# Tuning a minibinder against a streptococcal DUF6287 protein

How can a small protein grip a surface that is partly charged and partly oily? This site on a DUF6287 domain-containing protein from Streptococcus combines lysines and arginines, hydrophobic strands and glycine-rich loops with exposed backbone. A binder must cover the nonpolar parts while giving buried polar groups a partner.

Target sequence: MLKKENTSKEAIDTSKASENEKKKEEEIQKLKEQLTSLDSEVSESEKVVSKLKEETAVPKLDIEALRNNDLSSLKGTWRTASGKEFVINDSINESSEIYAIGYRDGQKVESTYELKVPKGQERPKSDTASFGIWPKGLMAGGAVLYAIPRGIVKSAGQYTDQSNTAEDRLVAGQSPSMFTEPENFYYRVKPDTSKLEEEEKNLAQLQAEREAIKTSLESKEKKKN

Starting binder, 63 residues: SFDLYELFEKYKITPDDDDGWYYDMKKLPDGSYYVKLNYLTKPPEEYKVYYEDGEYKMEKIKN

A model of the two together, with the target as the first chain:
Amino acid sequence: MLKKENTSKEAIDTSKASENEKKKEEEIQKLKEQLTSLDSEVSESEKVVSKLKEETAVPKLDIEALRNNDLSSLKGTWRTASGKEFVINDSINESSEIYAIGYRDGQKVESTYELKVPKGQERPKSDTASFGIWPKGLMAGGAVLYAIPRGIVKSAGQYTDQSNTAEDRLVAGQSPSMFTEPENFYYRVKPDTSKLEEEEKNLAQLQAEREAIKTSLESKEKKKN
Amino acid sequence: SFDLYELFEKYKITPDDDDGWYYDMKKLPDGSYYVKLNYLTKPPEEYKVYYEDGEYKMEKIKN
């Protein structure tokens, strides 16, 4: 009677230990499946964030490049306080064209301007870049366009830049007094980054969930050993 | 037709980039061109562009 009772207890204890081991393996497998799914979600979220970063990237003015006739850093939309715009697209190095939006008697006026880019001329170093600009197809009505990077205060004779010097900016005119007219400065229109910020938060949350599952899985596999 | 910047290079005219510059150009009745090179803070420079001996030429207008 004692041997059979002891054998029955050992058989029950062995069966319970086997059931617990099966439960642990099922929990580990479920976490591994969750980790695989999260790895895929993180990968897709990283692609979305990377694309949005590229679409919302804002180049700085590159004065050295501009002075060497690479106009790439002019790309984008530039706007004054009154809503006048210069629109400079990806073809600027080939076309030298700037599309302007202005207002006359409350009516929108669209026009095309052309930058004249000097060829084969050595230019002295400067903290700014300047170009002649005039209406496309005309030989008169020109002005100077200045590209002024953030942190640079432009002066011309007695006139000192009164614009927002914390920003990259453009100004065009025929007189050095234009630097004292802050309402006539064009500032780069920055893309809406709210979607990028939302997707960055989503990515950070997915990464945190993945780390939590990795930690739980590591803990469960350590106990198994 | 002609490219004004090529003529500037040929005649060694280097506009002062730090002073900012632009030009105005007008075709004259005789077929030549008057070119006014404007600066923000210094006096303008005036030129005539004309066709002679199979090429466009440029000369400064004296005051």
């Amino acid at each position: 009677m004692l041997k059979k009772e002891n054998t029955s207890k050992e058989a029950i204890d062995t069966s319970k230990a086997s059931e617990n081991e099966k439960k642990k393996e099922e929990e580990i497998q479920k976490l591994k499946e969750q980790l695989t799914s999260l790895d895929s979600e993180v990968s897709e979220s990283e692609k979305v964030v990377s694309k949005l970063k590229e679409e919302t990237a804002v180049p700085k003015l590159d004065i050295e490049a501009l002075r060497n006739n690479d106009l790439s850093s002019l790309k984008g939309t530039w706007r004054t306080a009154s809503g006048k715009e210069f629109v400079i697209n990806d073809s600027i190095n080939e076309s030298s064209e700037i599309y302007a939006i202005g207002y006359r008697d409350g009516q929108k006026v669209e026009s095309t301007y052309e930058l004249k880019v000097p060829k084969g001329q050595e230019r002295p170093k400067s903290d700014t870049a300047s170009f002649g600009i005039w209406p496309k197809g005309l030989m008169a009505g020109g002005a100077v366009l200045y590209a002024i990077p953030r942190g640079i205060v432009k002066s011309a004779g007695q006139y000192t830049d009164q614009s927002n010097t914390a920003e990259d900016r453009l100004v065009a005119g025929q007189s050095p007094s234009m630097f004292t007219e802050p309402e006539n400065f064009y500032y780069r229109v920055k893309p809406d980054t709210s979607k990028l910020e939302e997707e960055e938060k989503n990515l950070a949350q997915l990464q945190a969930e993945r780390e939590a599952i990795k930690t739980s899985l590591e803990s469960k596999e350590k106990k198994k050993n | 037709s002609f490219d004004l910047y090529e003529l500037f290079e040929k005649y060694k005219i280097t506009p002062d980039d730090d002073d900012g510059w632009y030009y105005d150009m007008k075709k004259l009745p005789d077929g030549s061109y008057y070119v006014k090179l404007n600066y923000l803070t210094k006096p303008p420079e005036e030129y005539k562009v004309y066709y002679e001996d199979g090429e466009y030429k440029m000369e400064k207008i004296k005051n």

All structures and outcomes here are predictions from modelled complexes, with nothing measured. Each mutant is built on the current lead, initially the starting binder, and compared with it.

## F8W and D24R

Q: Do F8W and D24R give the target a stronger predicted partner?

A: No, a weaker one. In the binder, helix residue Phe8 only grazes target Gln121, while strand residue Asp24 rests against target Ala140 and hydrogen-bonds to the backbone of Gly141 and Gly142. The mutant cannot be placed reliably. Arginine probably cannot replace a carboxylate that accepts backbone hydrogen bonds, though the bulkier tryptophan may contribute.

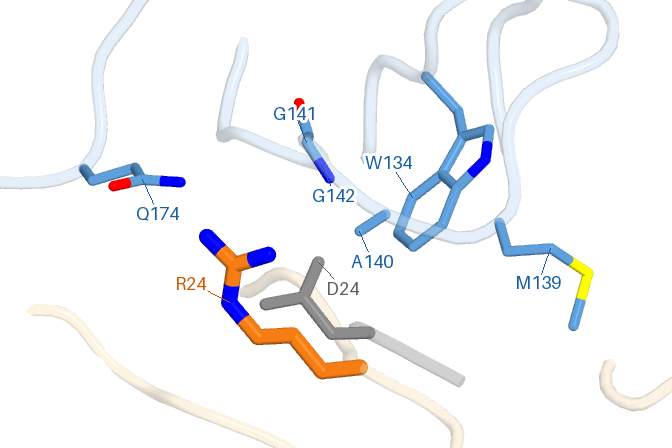
D24R near target Ala140, Gly141 and Gly142, with the old side chain gray, the new one orange and target residues blue. Only one of the repeated predictions is pictured each time, with dashes for its possible hydrogen bonds; only those that persist from model to model count as bonds in the text.

## E9Y and D19L

Q: With E9Y and D19L, does predicted binding match, exceed or fall short of the current lead's?

A: It falls short. The binder's Glu9, in the helix, skims target Lys119 through Gln121, and its loop residue Asp19 skims target Tyr146. Such faint contacts do not explain why the mutant's placement is uncertain.

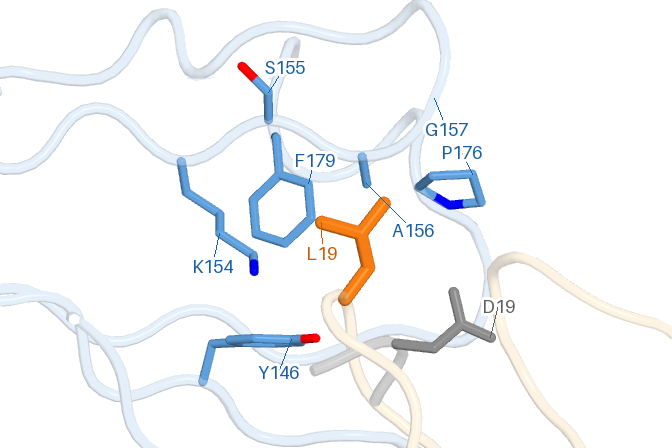
D19L overlaid on the earlier pose, near target Tyr146 and Lys154.

## M25W and L40H

Q: Is the M25W and L40H mutant predicted to bind more strongly?

A: No, it appears far weaker, with no dependable binding geometry. The binder's strand residue Met25 meets target Met139 through packing and a backbone hydrogen bond. Its loop residue Leu40 nestles among target Val144, Tyr146, Gln174, Ser175 and Phe179. Polar histidine may suit that largely oily patch poorly, or tryptophan may crowd Met139.

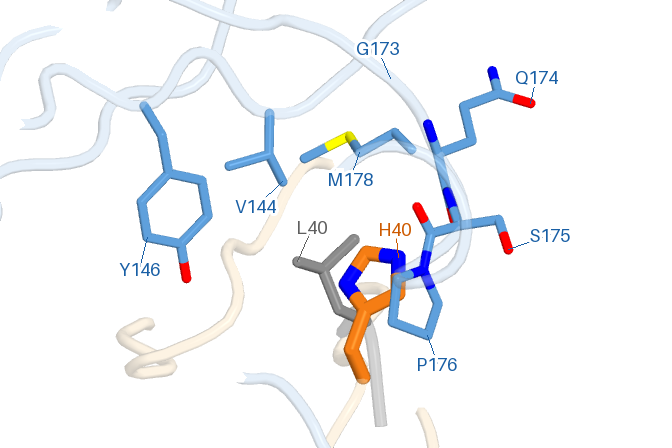
L40H overlaid on the earlier pose, near target Val144, Tyr146 and Pro176.

## E9H and M25I

Q: Will E9H and M25I let the binder engage more strongly in the model?

A: No, about as strongly. Binder His9 stays peripheral, brushing target Gly120. Ile25 preserves both the packing and the backbone bond with target Met139, suggesting that another medium-sized hydrophobe can serve here. Neither substitution is kept.

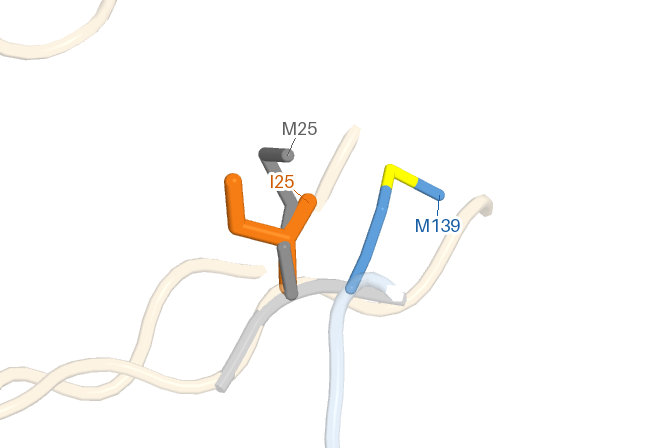
M25I beside target Met139.

## D18R and Y23R

Q: Do D18R and Y23R reduce predicted affinity?

A: Yes, sharply, and the complex becomes uncertain. The binder's loop residue Asp18 hydrogen-bonds to target Ser126 and, through its backbone, to Tyr146. Its strand residue Tyr23 lies against target Trp134. The arginines remove an acid and an aromatic ring while bringing positive charge to an already basic site, and any of these changes could hurt.

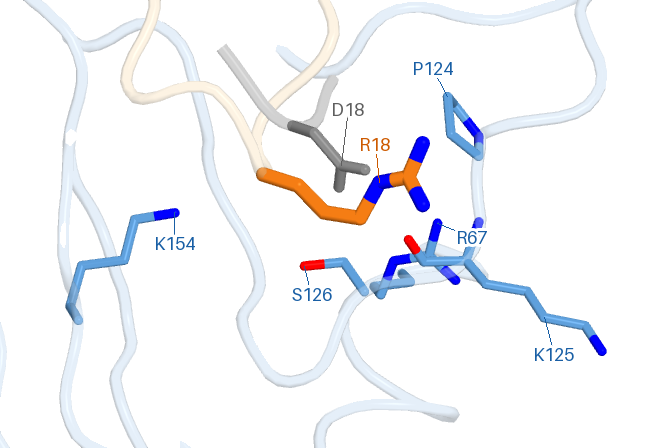
D18R near target Arg67, Ser126 and Lys154.

## P15A and Y22N

Q: Are P15A and Y22N bad news for predicted binding?

A: Yes, they are bad news, leaving no trustworthy placement. The binder's loop residue Pro15 hardly reaches target Gln121, but its strand residue Tyr22 covers target Gly142, Ala143, Val144 and Gln174. Losing that broad ring is the likelier cause, although alanine may also loosen the loop.

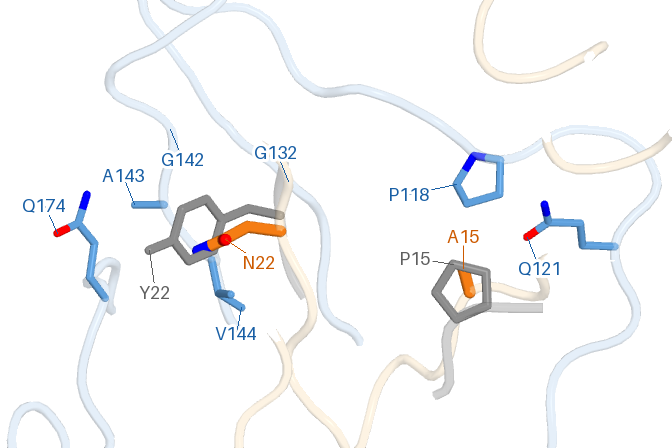
Y22N and P15A overlaid on the earlier pose, with target Gln121, Gly142, Val144 and Gln174.

## Y22N and L40N

Q: Would Y22N with L40N give the target a stronger modelled partner?

A: No, a much weaker one, whose position is unresolved. Binder Tyr22 and Leu40 both contact target Val144 and Gln174. Small polar amides plausibly leave this shared patch poorly covered.

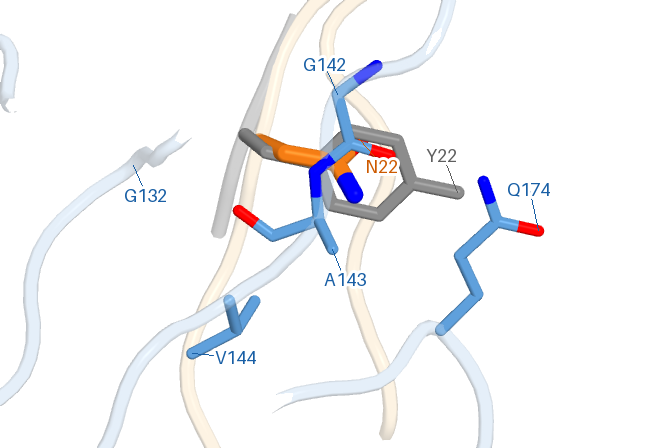
Y22N overlaid on the earlier pose, near target Gly142, Ala143, Val144 and Gln174.

## I13V

Q: Does I13V retain, exceed or fall short of the current lead's predicted binding?

A: It retains it. This binder loop position only brushes target Gln121 with either side chain, so trimming a carbon seems to matter little. Ile13 stays.

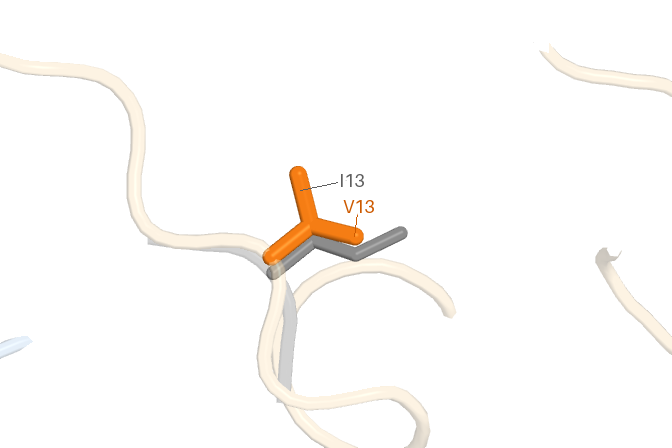
I13V, with no target residue close enough to be drawn.

## F8I and Y22S

Q: Is the F8I and Y22S mutant expected to bind more strongly?

A: No, it appears much weaker and finds no convincing fit. Serine is too small to reproduce binder Tyr22's coverage of target Gly142 through Val144. Phe8 has little target contact, but replacing it could disturb the binder's own fold.

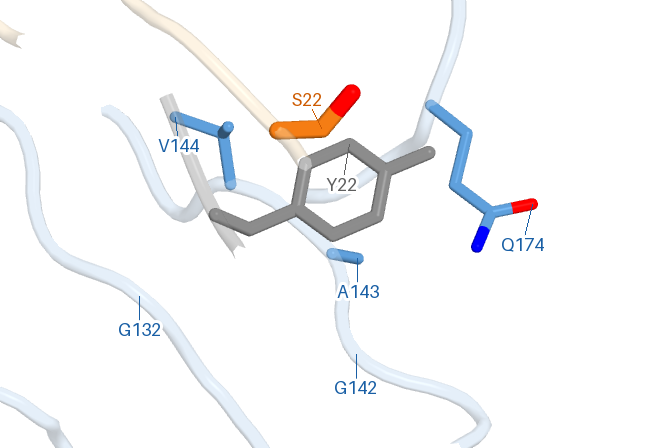
Y22S near target Gly142, Ala143, Val144 and Gln174.

## D19Y and D24F

Q: Will D19Y and D24F let the modelled binder engage more strongly?

A: No, less strongly, and its placement is doubtful. Binder Asp19 is marginal to the interface, whereas phenylalanine cannot make Asp24's hydrogen bonds to target Gly141 and Gly142. This echoes D24R, though neither mutant isolates position 24.

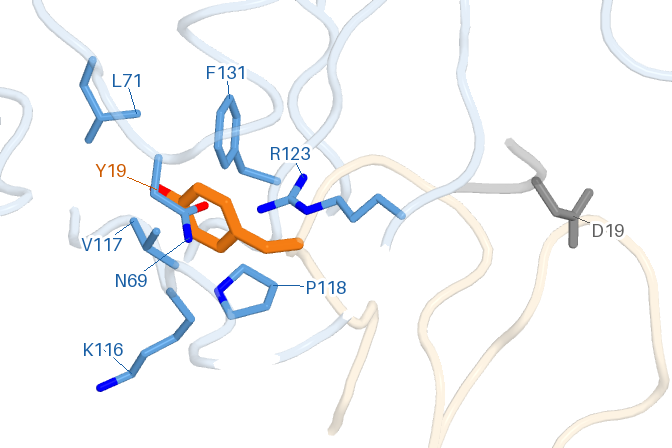
D19Y overlaid on the earlier pose, with target Lys116, Pro118, Arg123 and Phe131.

## P15L

Q: Does P15L reduce predicted affinity?

A: No, it raises it. Where the binder's proline just skirted target Gln121, leucine settles against target Pro118, a natural nonpolar partner. Binder Asp17 also gains a backbone hydrogen bond to target Tyr146, and Leu40 reaches target Met178, hinting at a better-seated interface. This mutant becomes the current lead.

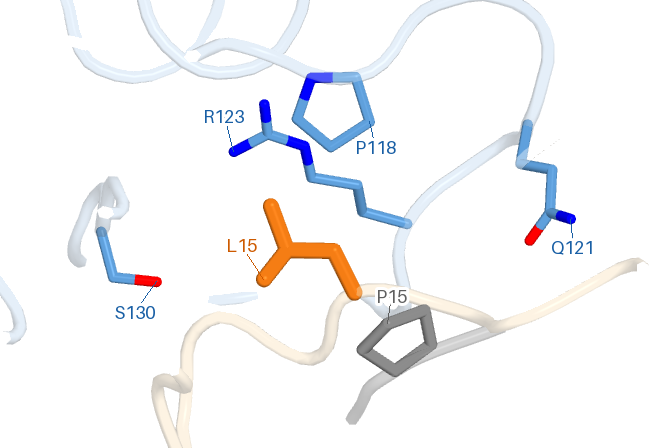
P15L near target Pro118, Gln121 and Arg123.

## K27A

Q: Is K27A bad news for computed binding?

A: Yes, it is bad news. This binder strand position has only glancing contact with target Met139 before and after. Elsewhere, binder Asp17 loses its hydrogen bond to target Ser130, so the effect may be indirect. Lys27 stays.

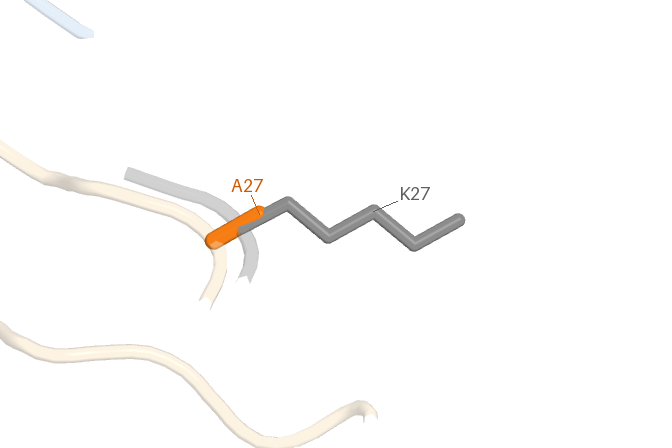
K27A, with no target residue near enough to be drawn.

## E9D and T14V

Q: Do E9D and T14V offer the target a stronger predicted partner?

A: Yes, a stronger one. Shortening the binder's acid at position 9 shifts its contact from target Gly120 to Gln121. In the binder's loop, Val14 keeps threonine's contact with target Pro124 while trading a hydroxyl for a methyl, which may suit that nonpolar ring. Either could be responsible, and both are carried forward.

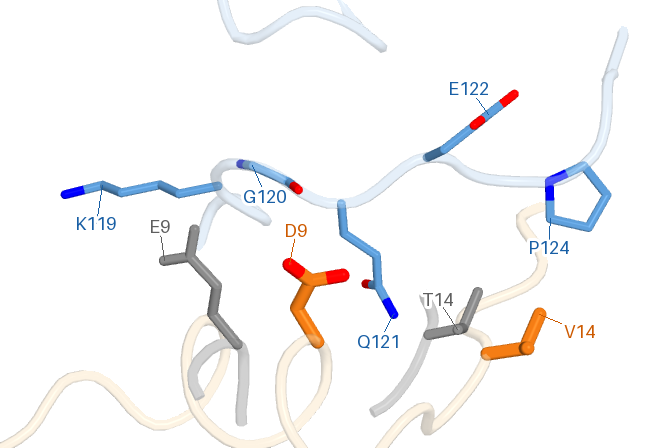
E9D and T14V beside target Gly120, Gln121 and Pro124.

## E6D

Q: With E6D, does predicted binding hold, rise or fall?

A: It holds. Neither acid at this binder helix position makes lasting contact with the target, and the charge is unchanged. Glu6 stays.

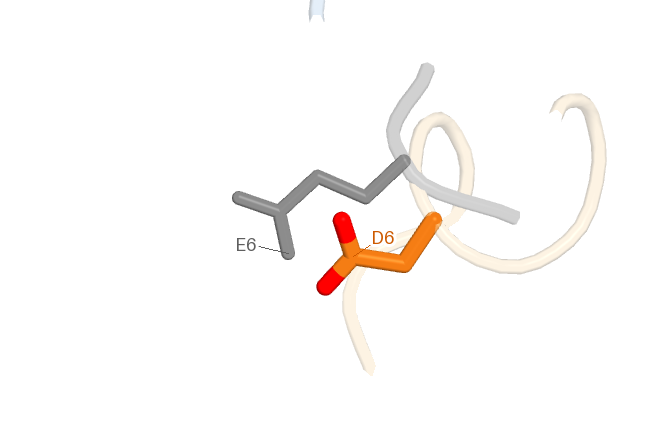
E6D, with no target residue close enough to be shown.

## Y22W and L40P

Q: Is the Y22W and L40P mutant predicted to bind more strongly?

A: No, it appears far weaker, with no reliable arrangement. In the current lead, binder Tyr22 covers target Gly142, Ala143 and Gln174, while Leu40 fills the patch lined by target Val144, Tyr146, Pro176, Met178 and Phe179. Both replacements are hydrophobic, so shape may matter too: tryptophan is larger, and proline is short and constrains the backbone.

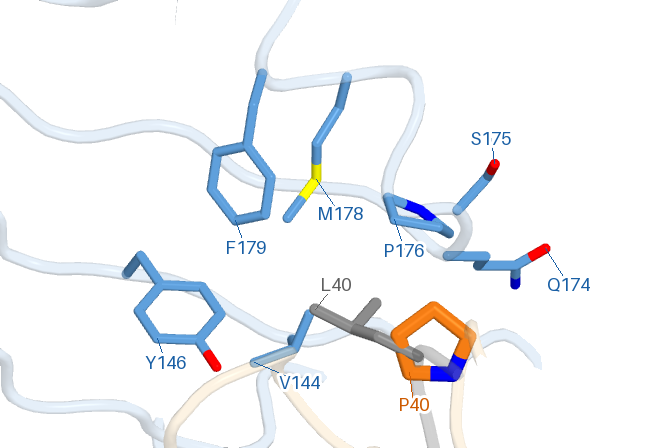
L40P overlaid on the earlier pose, near target Val144, Tyr146, Met178 and Phe179.

## Y5M and D17E

Q: Will Y5M and D17E let the binder engage more strongly in the model?

A: Yes, more strongly. In the binder's helix, Met5 gives up tyrosine's hydrogen bond to the target Lys116 backbone and its contact with Pro118, but still lies against Lys116 and Val117 and adds Lys119. In the binder's loop, Glu17 keeps the salt bridges to target Arg67 and Arg123 and the backbone bond to Tyr146. It loses the Ser130 hydrogen bond, but its longer chain rests along Arg67, Ala129 and Ser130.

Binder Asp9 also gains contact with target Lys119 and Gly120, and Val14 shifts from target Pro124 to Arg123. Added packing may outweigh the lost bonds, though neither substitution can be credited alone. Both are kept.

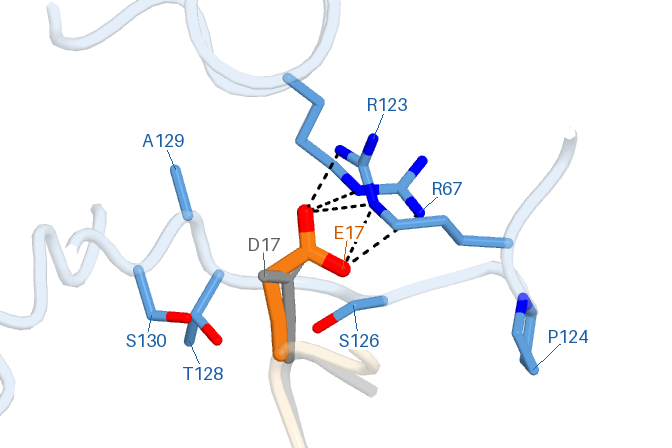
D17E among target Arg67, Arg123, Ala129 and Ser130.

## What this target wants

The best design carries Y5M, E9D, T14V, P15L and D17E. It is predicted to bind far better than the start, with a confidently modelled interface.

Final binder: SFDLMELFDKYKIVLDEDDGWYYDMKKLPDGSYYVKLNYLTKPPEEYKVYYEDGEYKMEKIKN

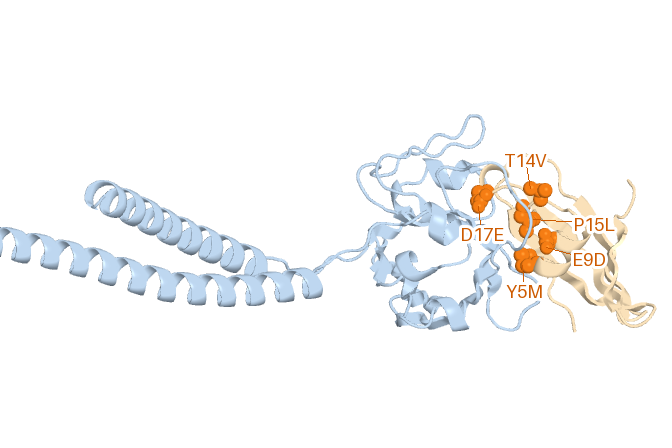
The final complex, with the target pale blue, the binder pale orange and side chains that differ from the start as orange spheres.

The predictions favor acids facing the target's basic residues: binder Glu17 with Arg67 and Arg123, Asp18 with Lys154, and Asp3 and Glu6 with Lys119. They also favor keeping binder Asp24 against the backbone of target Gly141 and Gly142.

For packing, they favor binder Tyr22 and Leu40 around target Val144, aromatic Trp21 and Tyr23 near target Phe131 and Trp134 respectively, and methionine or isoleucine at binder position 25 beside target Met139. Leu15 against target Pro118 is the only gain traced to a single substitution. Met5, Asp9 and Val14, along the target's Lys116 to Arg123 stretch, each arrived in a pair.

The predictions argue against arginine at binder positions 18, 23 and 24, phenylalanine at 24, and polar or reshaped replacements for Tyr22 and Leu40, though all that evidence comes from double mutants. They also caution against trimming Lys27: a residue with little target contact can still matter.